Q: The target is a DUF559 domain-containing protein, with this sequence: MTGTTRKRPRAPSPLEERFARDLRAVRVAVPEREYLFAAPRRWRFDFAWPHARVAVEIEGGVWTEGRHTRGAGFVADTEKYNAAAIAGWRVLRFTEKAVRDGTAIATIEQLLGAPPYNPGII

The starting minibinder is: MSEEEREAQEYQRENRRQLGEFENNRGRNLSPAEQARRRDLQEITRLMDQLIAEPDGPNGEELRRRLLRILARFGVTEEELDEVIRLQREALQ

A: All structures and binding outcomes here are computed predictions, not measurements.

Q: Binder Arg26, in the first helix, has no steady contact with the target. Is binding enhanced by Arg26 to Asn?

A: No, predicted binding is diminished, and the mutant has no reliable docked position. The contacts don't explain why.

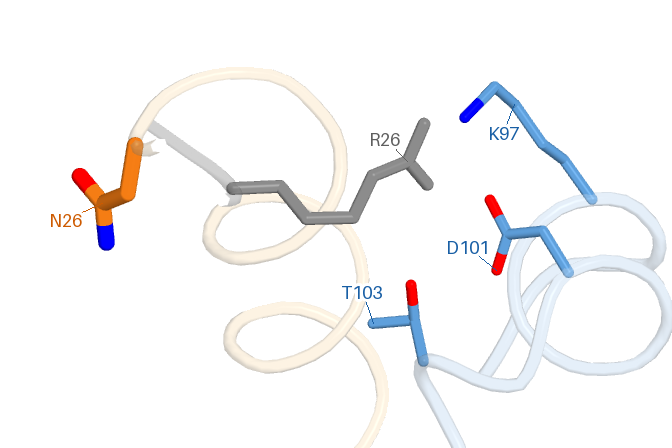
Arg26 to Asn overlaid on the earlier pose near target Lys97, Asp101 and Thr103, with the old side chain gray, the new one orange and target residues blue. Dashes in these pictures mark polar contacts in a single prediction; the description keeps to bonds found in a majority of the models.

Q: In the binder's second helix, the backbone of Ala36 hydrogen-bonds to target Tyr117. Does Ala36 to Arg make it stick better?

A: Yes, predicted binding improves, and this becomes the running best. Arg36 only grazes target Tyr117 and Pro119, while binder Leu19 leaves target Phe94, so the contacts offer no clear reason.

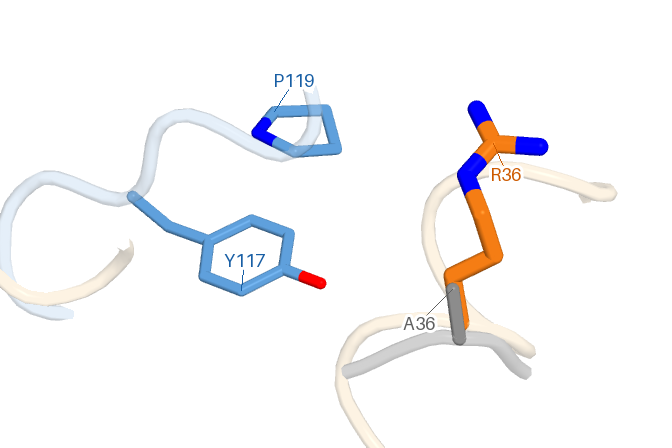
Ala36 to Arg, with target Tyr117 and Pro119.

Q: Further along that helix, Met48 rests against target Arg21. What would you expect from Met48 to Tyr together with Arg36 to Gln?

A: Much weaker predicted binding, with no convincing pose. A rigid ring may fit beside target Arg21 less well than flexible methionine, but either mutation could be responsible.

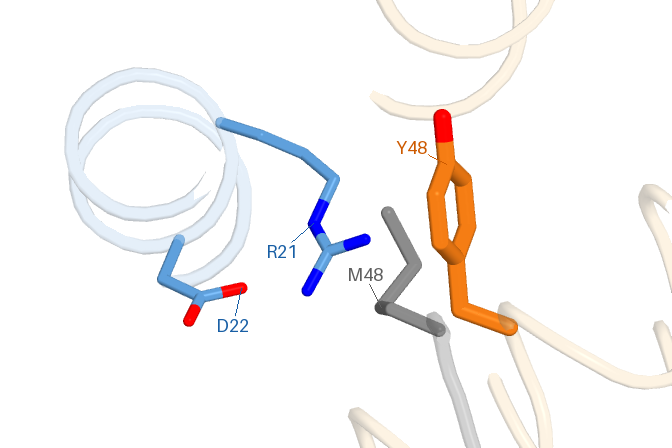
Met48 to Tyr overlaid on the earlier pose, with target Arg21 and Asp22.

Q: Ile52, also in the second helix, just reaches target Arg21. Would Ile52 to Leu make the binder better?

A: Probably not; the prediction is about unchanged, so Ile52 stays. Leucine lies more fully against that arginine, but trading similar hydrophobic side chains here apparently adds little.

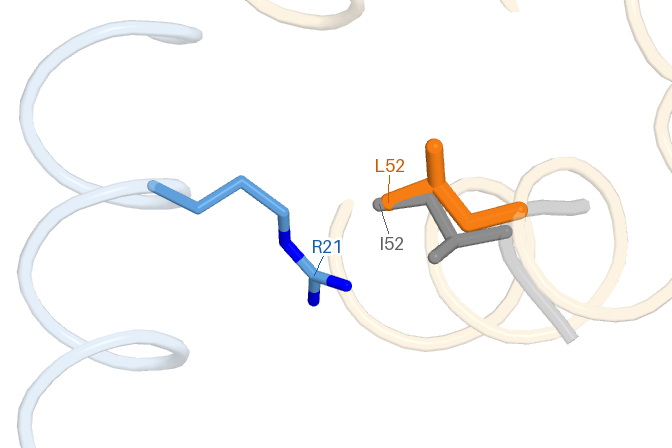
Ile52 to Leu, with target Arg21.

Q: Mid-helix, Leu41 sits against target Val26, Ile105 and Ala106, and Gln42 against target Asp101. Is binding enhanced by Leu41 to Tyr with Gln42 to Ala?

A: Yes, greatly, in the prediction, making this the running best. Tyr41 covers target Val26 and Ile105 and hydrogen-bonds to Glu109, while Ala42 still meets target Asp101. Binder Leu19 and Glu23 also gain contacts. Tyrosine plausibly suits a hydrophobic patch with an acidic rim, though the two mutations share the credit.

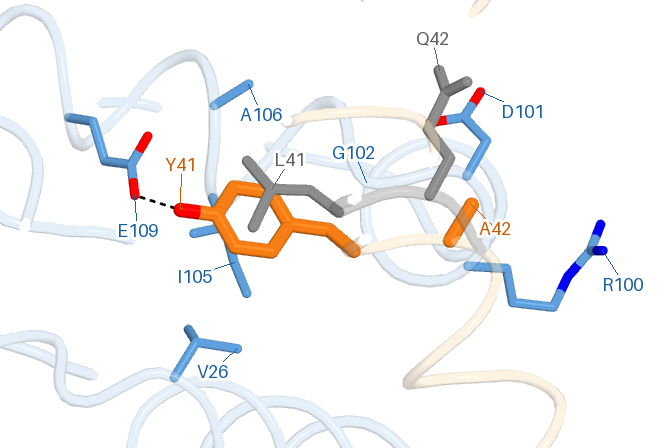
Leu41 to Tyr and Gln42 to Ala, with target Val26, Asp101, Ile105 and Glu109.

Q: Binder Gln12 (first helix) brushes target Thr69, Leu71 (third) contacts target Ala25, and Gln88 (fourth) contacts target Arg21. Do Gln12 to Arg, Leu71 to Val, Gln88 to Asn and Tyr41 to Ala help it stick?

A: No, predicted binding is far worse, and the placement becomes uncertain. Removing the tyrosine's ring and hydroxyl is a likely cause, although the other mutations may contribute.

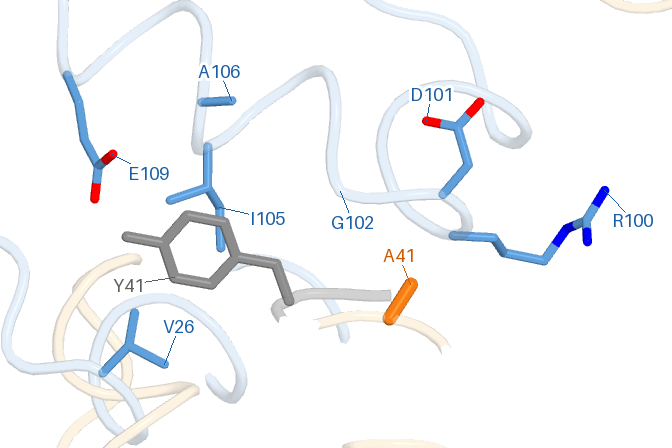
Tyr41 to Ala overlaid on the earlier pose, with target Val26, Ile105 and Glu109.

Q: Glu34, in the second helix, skims target Gln110, and Ala91, in the fourth, touches target Glu17. What should Glu34 to Thr, Ala91 to Tyr, Tyr41 to Ile and Met48 to Trp do together?

A: They are predicted to weaken binding sharply, leaving no trustworthy pose. Isoleucine cannot hydrogen-bond to target Glu109, and the new rings may crowd the interface, but these effects can't be separated.

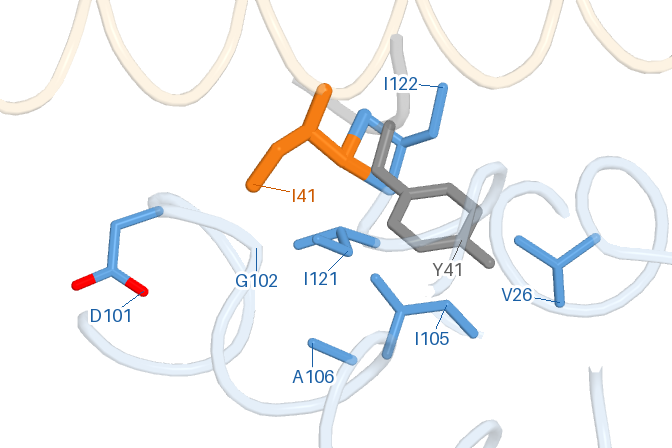
Tyr41 to Ile, with target Val26, Ile105 and Ala106.

Q: Ile44, in the second helix, lightly touches target Val26. Would Ile44 to Phe make a better binder?

A: Probably not; it looks far worse in the prediction, with no settled binding arrangement. Since this is the only mutation, the likely lesson is that position 44 lacks room for a ring.

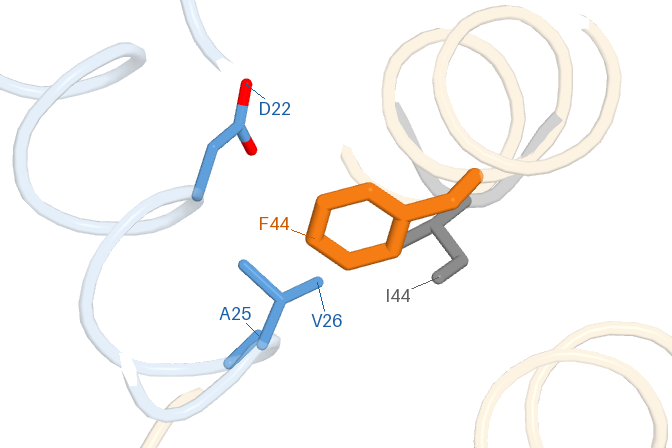
Ile44 to Phe, with target Asp22, Ala25 and Val26.

Q: First-helix Glu23 touches target Phe94, Thr95 and Ala98, hydrogen-bonding to Thr95. Third-helix Arg69 lies against target Ile122. Is binding enhanced by Glu23 to Gln with Arg69 to Met?

A: No, it is predicted to decline. Neither new residue holds a steady contact, and binder Leu19 loses target Glu59, Arg93 and Thr95. Loosening of the first helix could explain this, as could the loss at position 69.

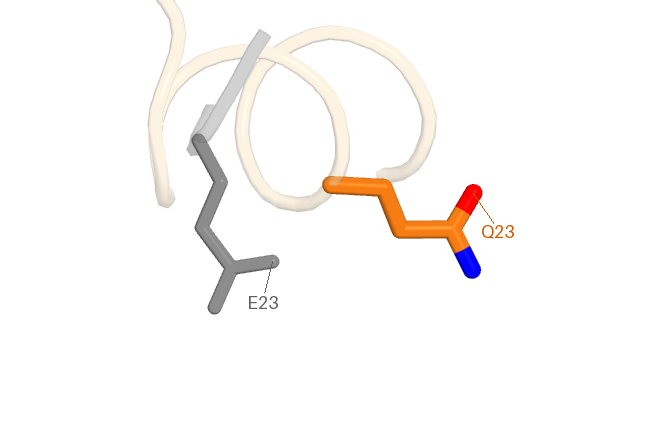
Glu23 to Gln, with the old binder overlaid on the new pose and no target residue close enough to draw.

Q: Binder Ala42 meets target Asp101, and Ile44 grazes target Val26. Do Ala42 to Val and Ile44 to Trp improve the grip?

A: No, computed binding is much worse, without a dependable pose. That fits the crowding inferred for Phe44, though valine's own effect is unknown.

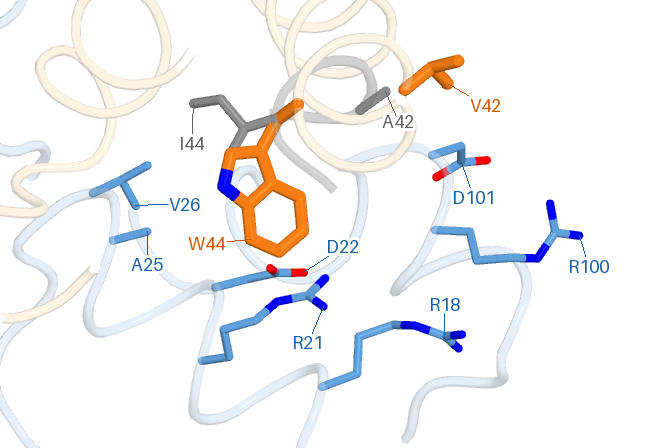
Ile44 to Trp and Ala42 to Val overlaid on the earlier pose, with target Ala25, Val26 and Asp101.

Q: Second-helix Thr45 hydrogen-bonds to target Asp22 and, through its backbone, to Arg21, which binder Gln88 also touches. What do you expect from Thr45 to Ser with Gln88 to Thr?

A: Stronger predicted binding, and a new running best. Ser45 hydrogen-bonds to target Arg18, Arg21 and Asp22, while Thr88 keeps the Arg21 contact. Dropping a methyl group may let the hydroxyl at 45 settle among those charges, but Thr88 may help too.

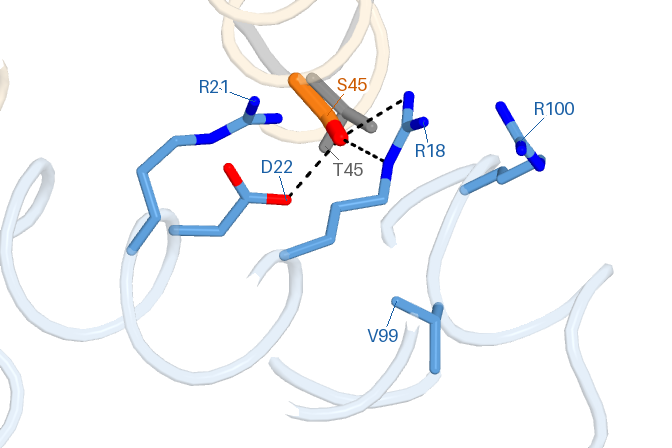
Thr45 to Ser, with target Arg18, Arg21 and Asp22.

Q: Binder Arg26 now brushes target Thr103, Thr107 and Gln110. Would Arg26 to Pro make the binder better?

A: Probably not; the prediction is worse. Proline makes no lasting contact, binder Leu19 and Glu23 lose interactions with target Thr95, and binder Arg38 loses its hydrogen bond to target Asp101. Since asparagine also scores worse, arginine itself may help position this region.

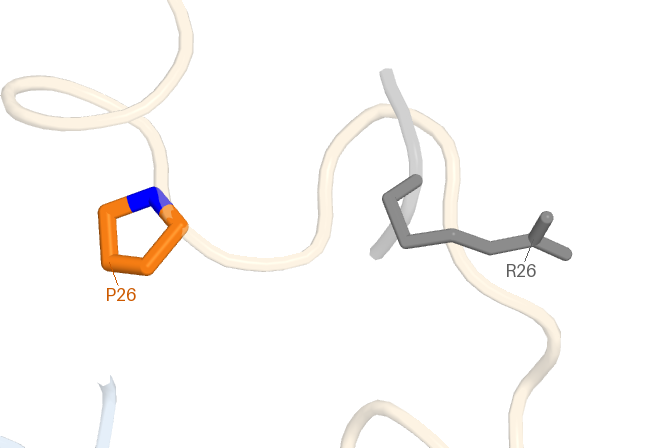
Arg26 to Pro, with the old binder overlaid on the new pose and no target residue close enough to draw.

Q: Tyr41 still spans target Val26, Ile105 and Glu109, with Ala42 against target Asp101. Is binding enhanced by reverting both, Tyr41 to Leu and Ala42 to Gln?

A: No, predicted binding drops steeply and the pose becomes unreliable. This supports the value of the pair, perhaps through the hydrogen bond to target Glu109, without isolating either residue.

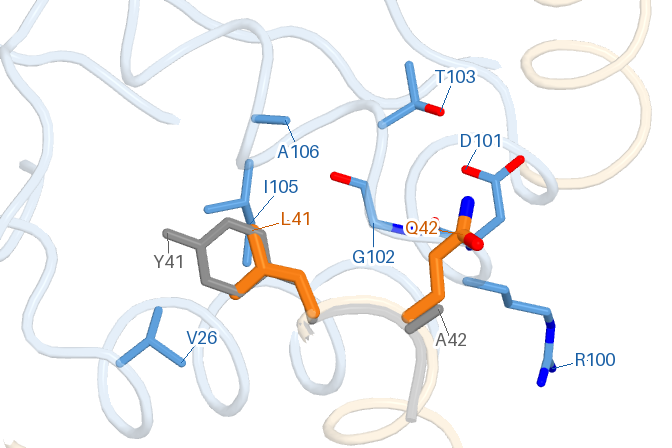
Tyr41 to Leu and Ala42 to Gln overlaid on the earlier pose, with target Val26, Asp101 and Ile105.

Q: Binder Gln12 now skims target Trp63 and Glu65, and fourth-helix Leu87 rests on target Arg24. Do Gln12 to Glu and Leu87 to Met make it stick better?

A: No, predicted binding stays roughly level, and neither is kept. Glu12 lies against target Trp63, Met87 keeps target Arg24, and binder Ala72 gains target Ile121. Both replacements are close in size to the originals, which may explain the tolerance.

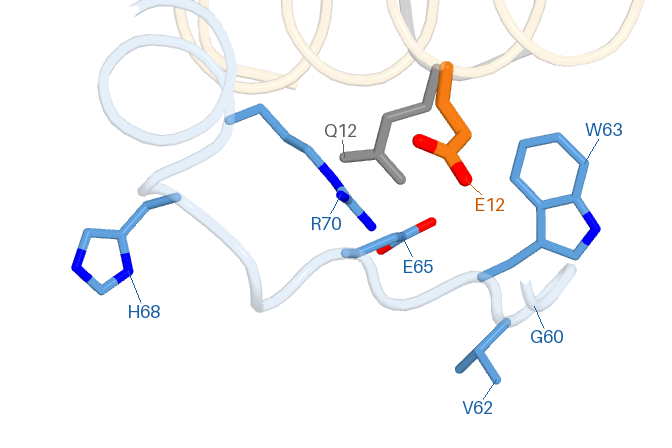
Gln12 to Glu, with target Trp63, Glu65 and His68.

Q: Second-helix Asp40 touches and hydrogen-bonds to target Tyr117. What would Asp40 to Glu do alongside Gln12 to Asn?

A: Probably weaken binding, by the prediction. Glu40 keeps both interactions, and Asn12 grazes target Trp63. Binder Arg38 gains a hydrogen bond to target Thr103, but binder Arg37 loses one to the backbone of target Pro115. The longer acid may nudge its neighbor, though Asn12 could also be responsible.

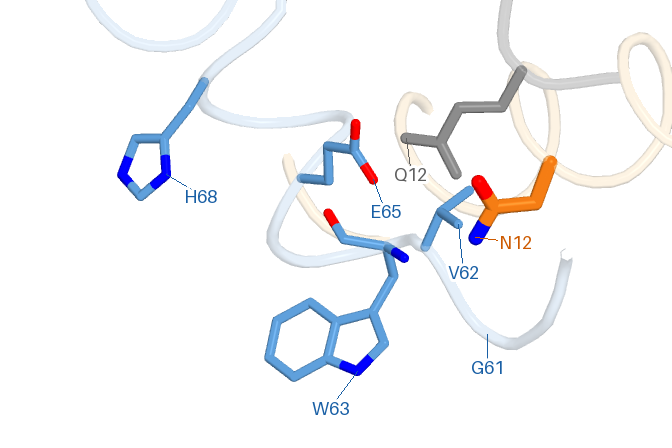
Gln12 to Asn, with target Trp63, Glu65 and His68.

Q: Binder Glu23 touches target Ala98 and hydrogen-bonds to Thr95. In the binder's loops, Gly27 and Ser31 have no steady partners, and Val76 touches target Arg27. Would Glu23 to Gln, Gly27 to Leu, Ser31 to Thr and Val76 to Thr make it better?

A: Probably, yes; predicted binding improves, and this becomes the running best. Leu27 settles against target Thr107, Gln110 and Leu111, and Thr76 hydrogen-bonds to the backbone of target Ala25. Gln23 only brushes target Val91, Leu92 and Arg93, Thr31 has no steady partner, and Ser45's side chain loses its bond to target Arg18. The new hydrophobic contact and backbone bond plausibly outweigh the losses, but no single mutation can be credited.

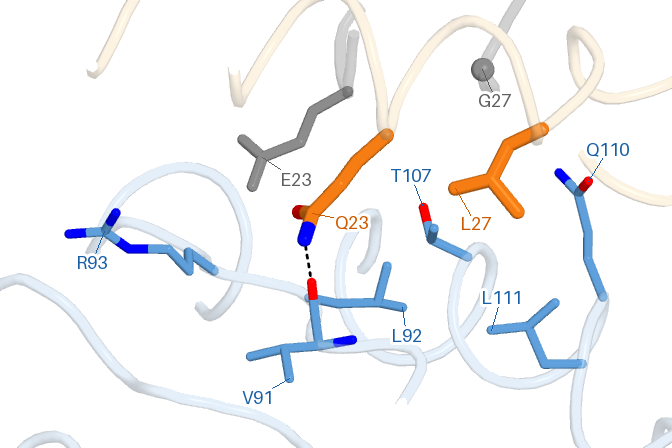
Glu23 to Gln and Gly27 to Leu, with the old binder overlaid on the new pose, near target Arg93, Thr107, Gln110 and Leu111.

Q: Binder Ile44 lightly touches target Ala25 and Val26. Is binding enhanced by Ile44 to Val?

A: No, it is essentially unaltered in the prediction, so Ile44 stays. Valine nestles against target Val26, with contacts both gained and lost elsewhere. This position seems to accept a smaller side chain much more readily than an aromatic one.

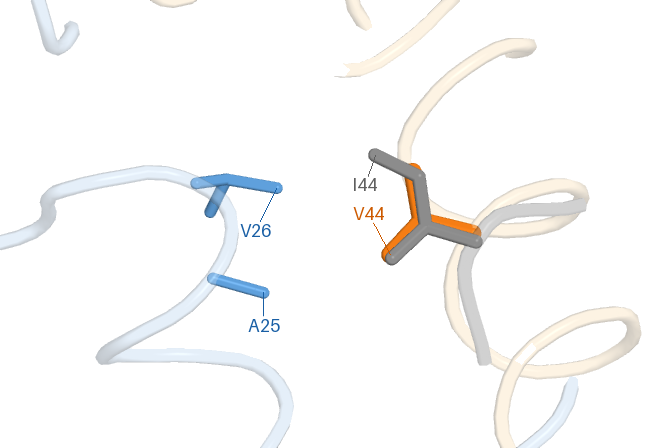
Ile44 to Val, with target Ala25 and Val26.

Q: In the first helix, Gln12 now contacts target Thr69 and Phe74, and Asn15 grazes the latter. Binder Thr88 touches target Arg21, and Tyr41 still bonds to target Glu109. Do Gln12 to Phe, Asn15 to Ala, Thr88 to Leu and Tyr41 to Leu help it stick?

A: No, predicted binding is worse. Leu41 keeps target Val26, Ile105 and Ala106 but loses Glu109. Phe12 only skims target Phe74, Ala15 has no steady contact, and Leu88 touches target Glu17 and Arg21. The missing hydroxyl is a plausible cause, though again it isn't isolated.

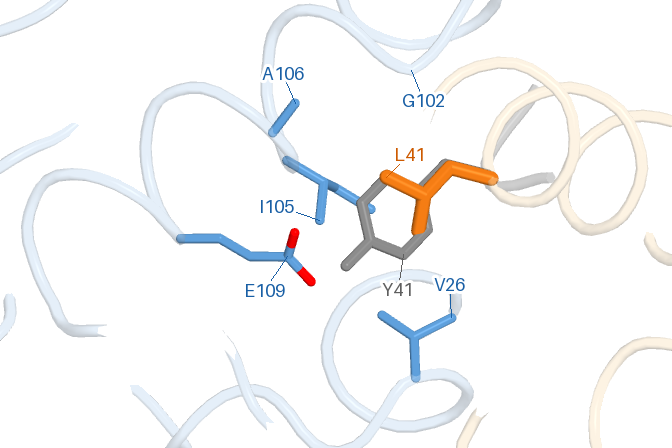
Tyr41 to Leu, with target Val26, Ile105, Ala106 and Glu109.

Q: Which design is best overall?

A: The mutant that adds Gln23, Leu27, Thr31 and Thr76 to the earlier Arg36, Tyr41, Ala42, Ser45 and Thr88. It is predicted to bind far better than the start, with a confidently modelled interface.

Its sequence is: MSEEEREAQEYQRENRRQLGEFQNNRLRNLTPAEQRRRRDYAEISRLMDQLIAEPDGPNGEELRRRLLRILARFGTTEEELDEVIRLTREALQ

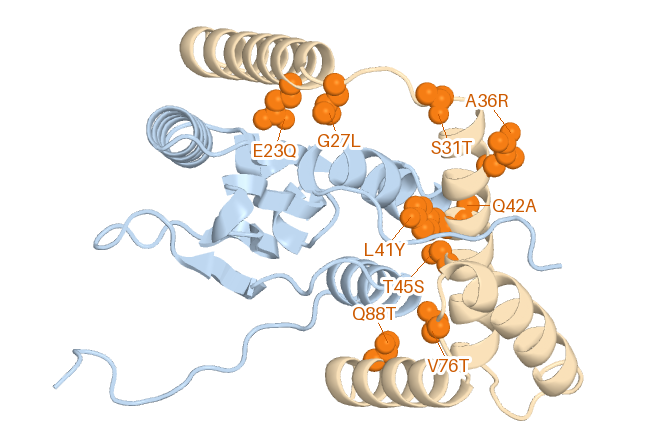
The final complex, with the target pale blue, the binder pale orange and side chains that differ from the start as orange spheres.

Q: What does this target want from a binder?

A: The predictions favor a central helix with tyrosine at 41, covering target Val26, Ile105 and Ala106 and hydrogen-bonding to Glu109, beside a small alanine at 42. A small hydroxyl-bearing residue at 45 suits target Arg21 and Asp22, with binder Met48 against Arg21 and binder Asp49 forming salt bridges to target Arg18 and Arg21.

Binder Arg37 pairs with target Glu109 and joins binder Asp40, Arg73 and Phe74 around target Tyr117, while binder Glu80 pairs with target Arg27. In the binder's loops, the favored design has hydrophobic Leu27 against target Leu111 and polar Thr76 bonding to the target backbone. Many of these preferences rest on grouped mutations or on contacts alone.

The predictions favor keeping arginine at binder positions 26 and 36, although contacts explain little there, and isoleucine or valine at 44. They argue against aromatic rings at 44, tentatively against rings at 48, and against replacing Tyr41, since every mutant that replaces it is predicted to bind worse.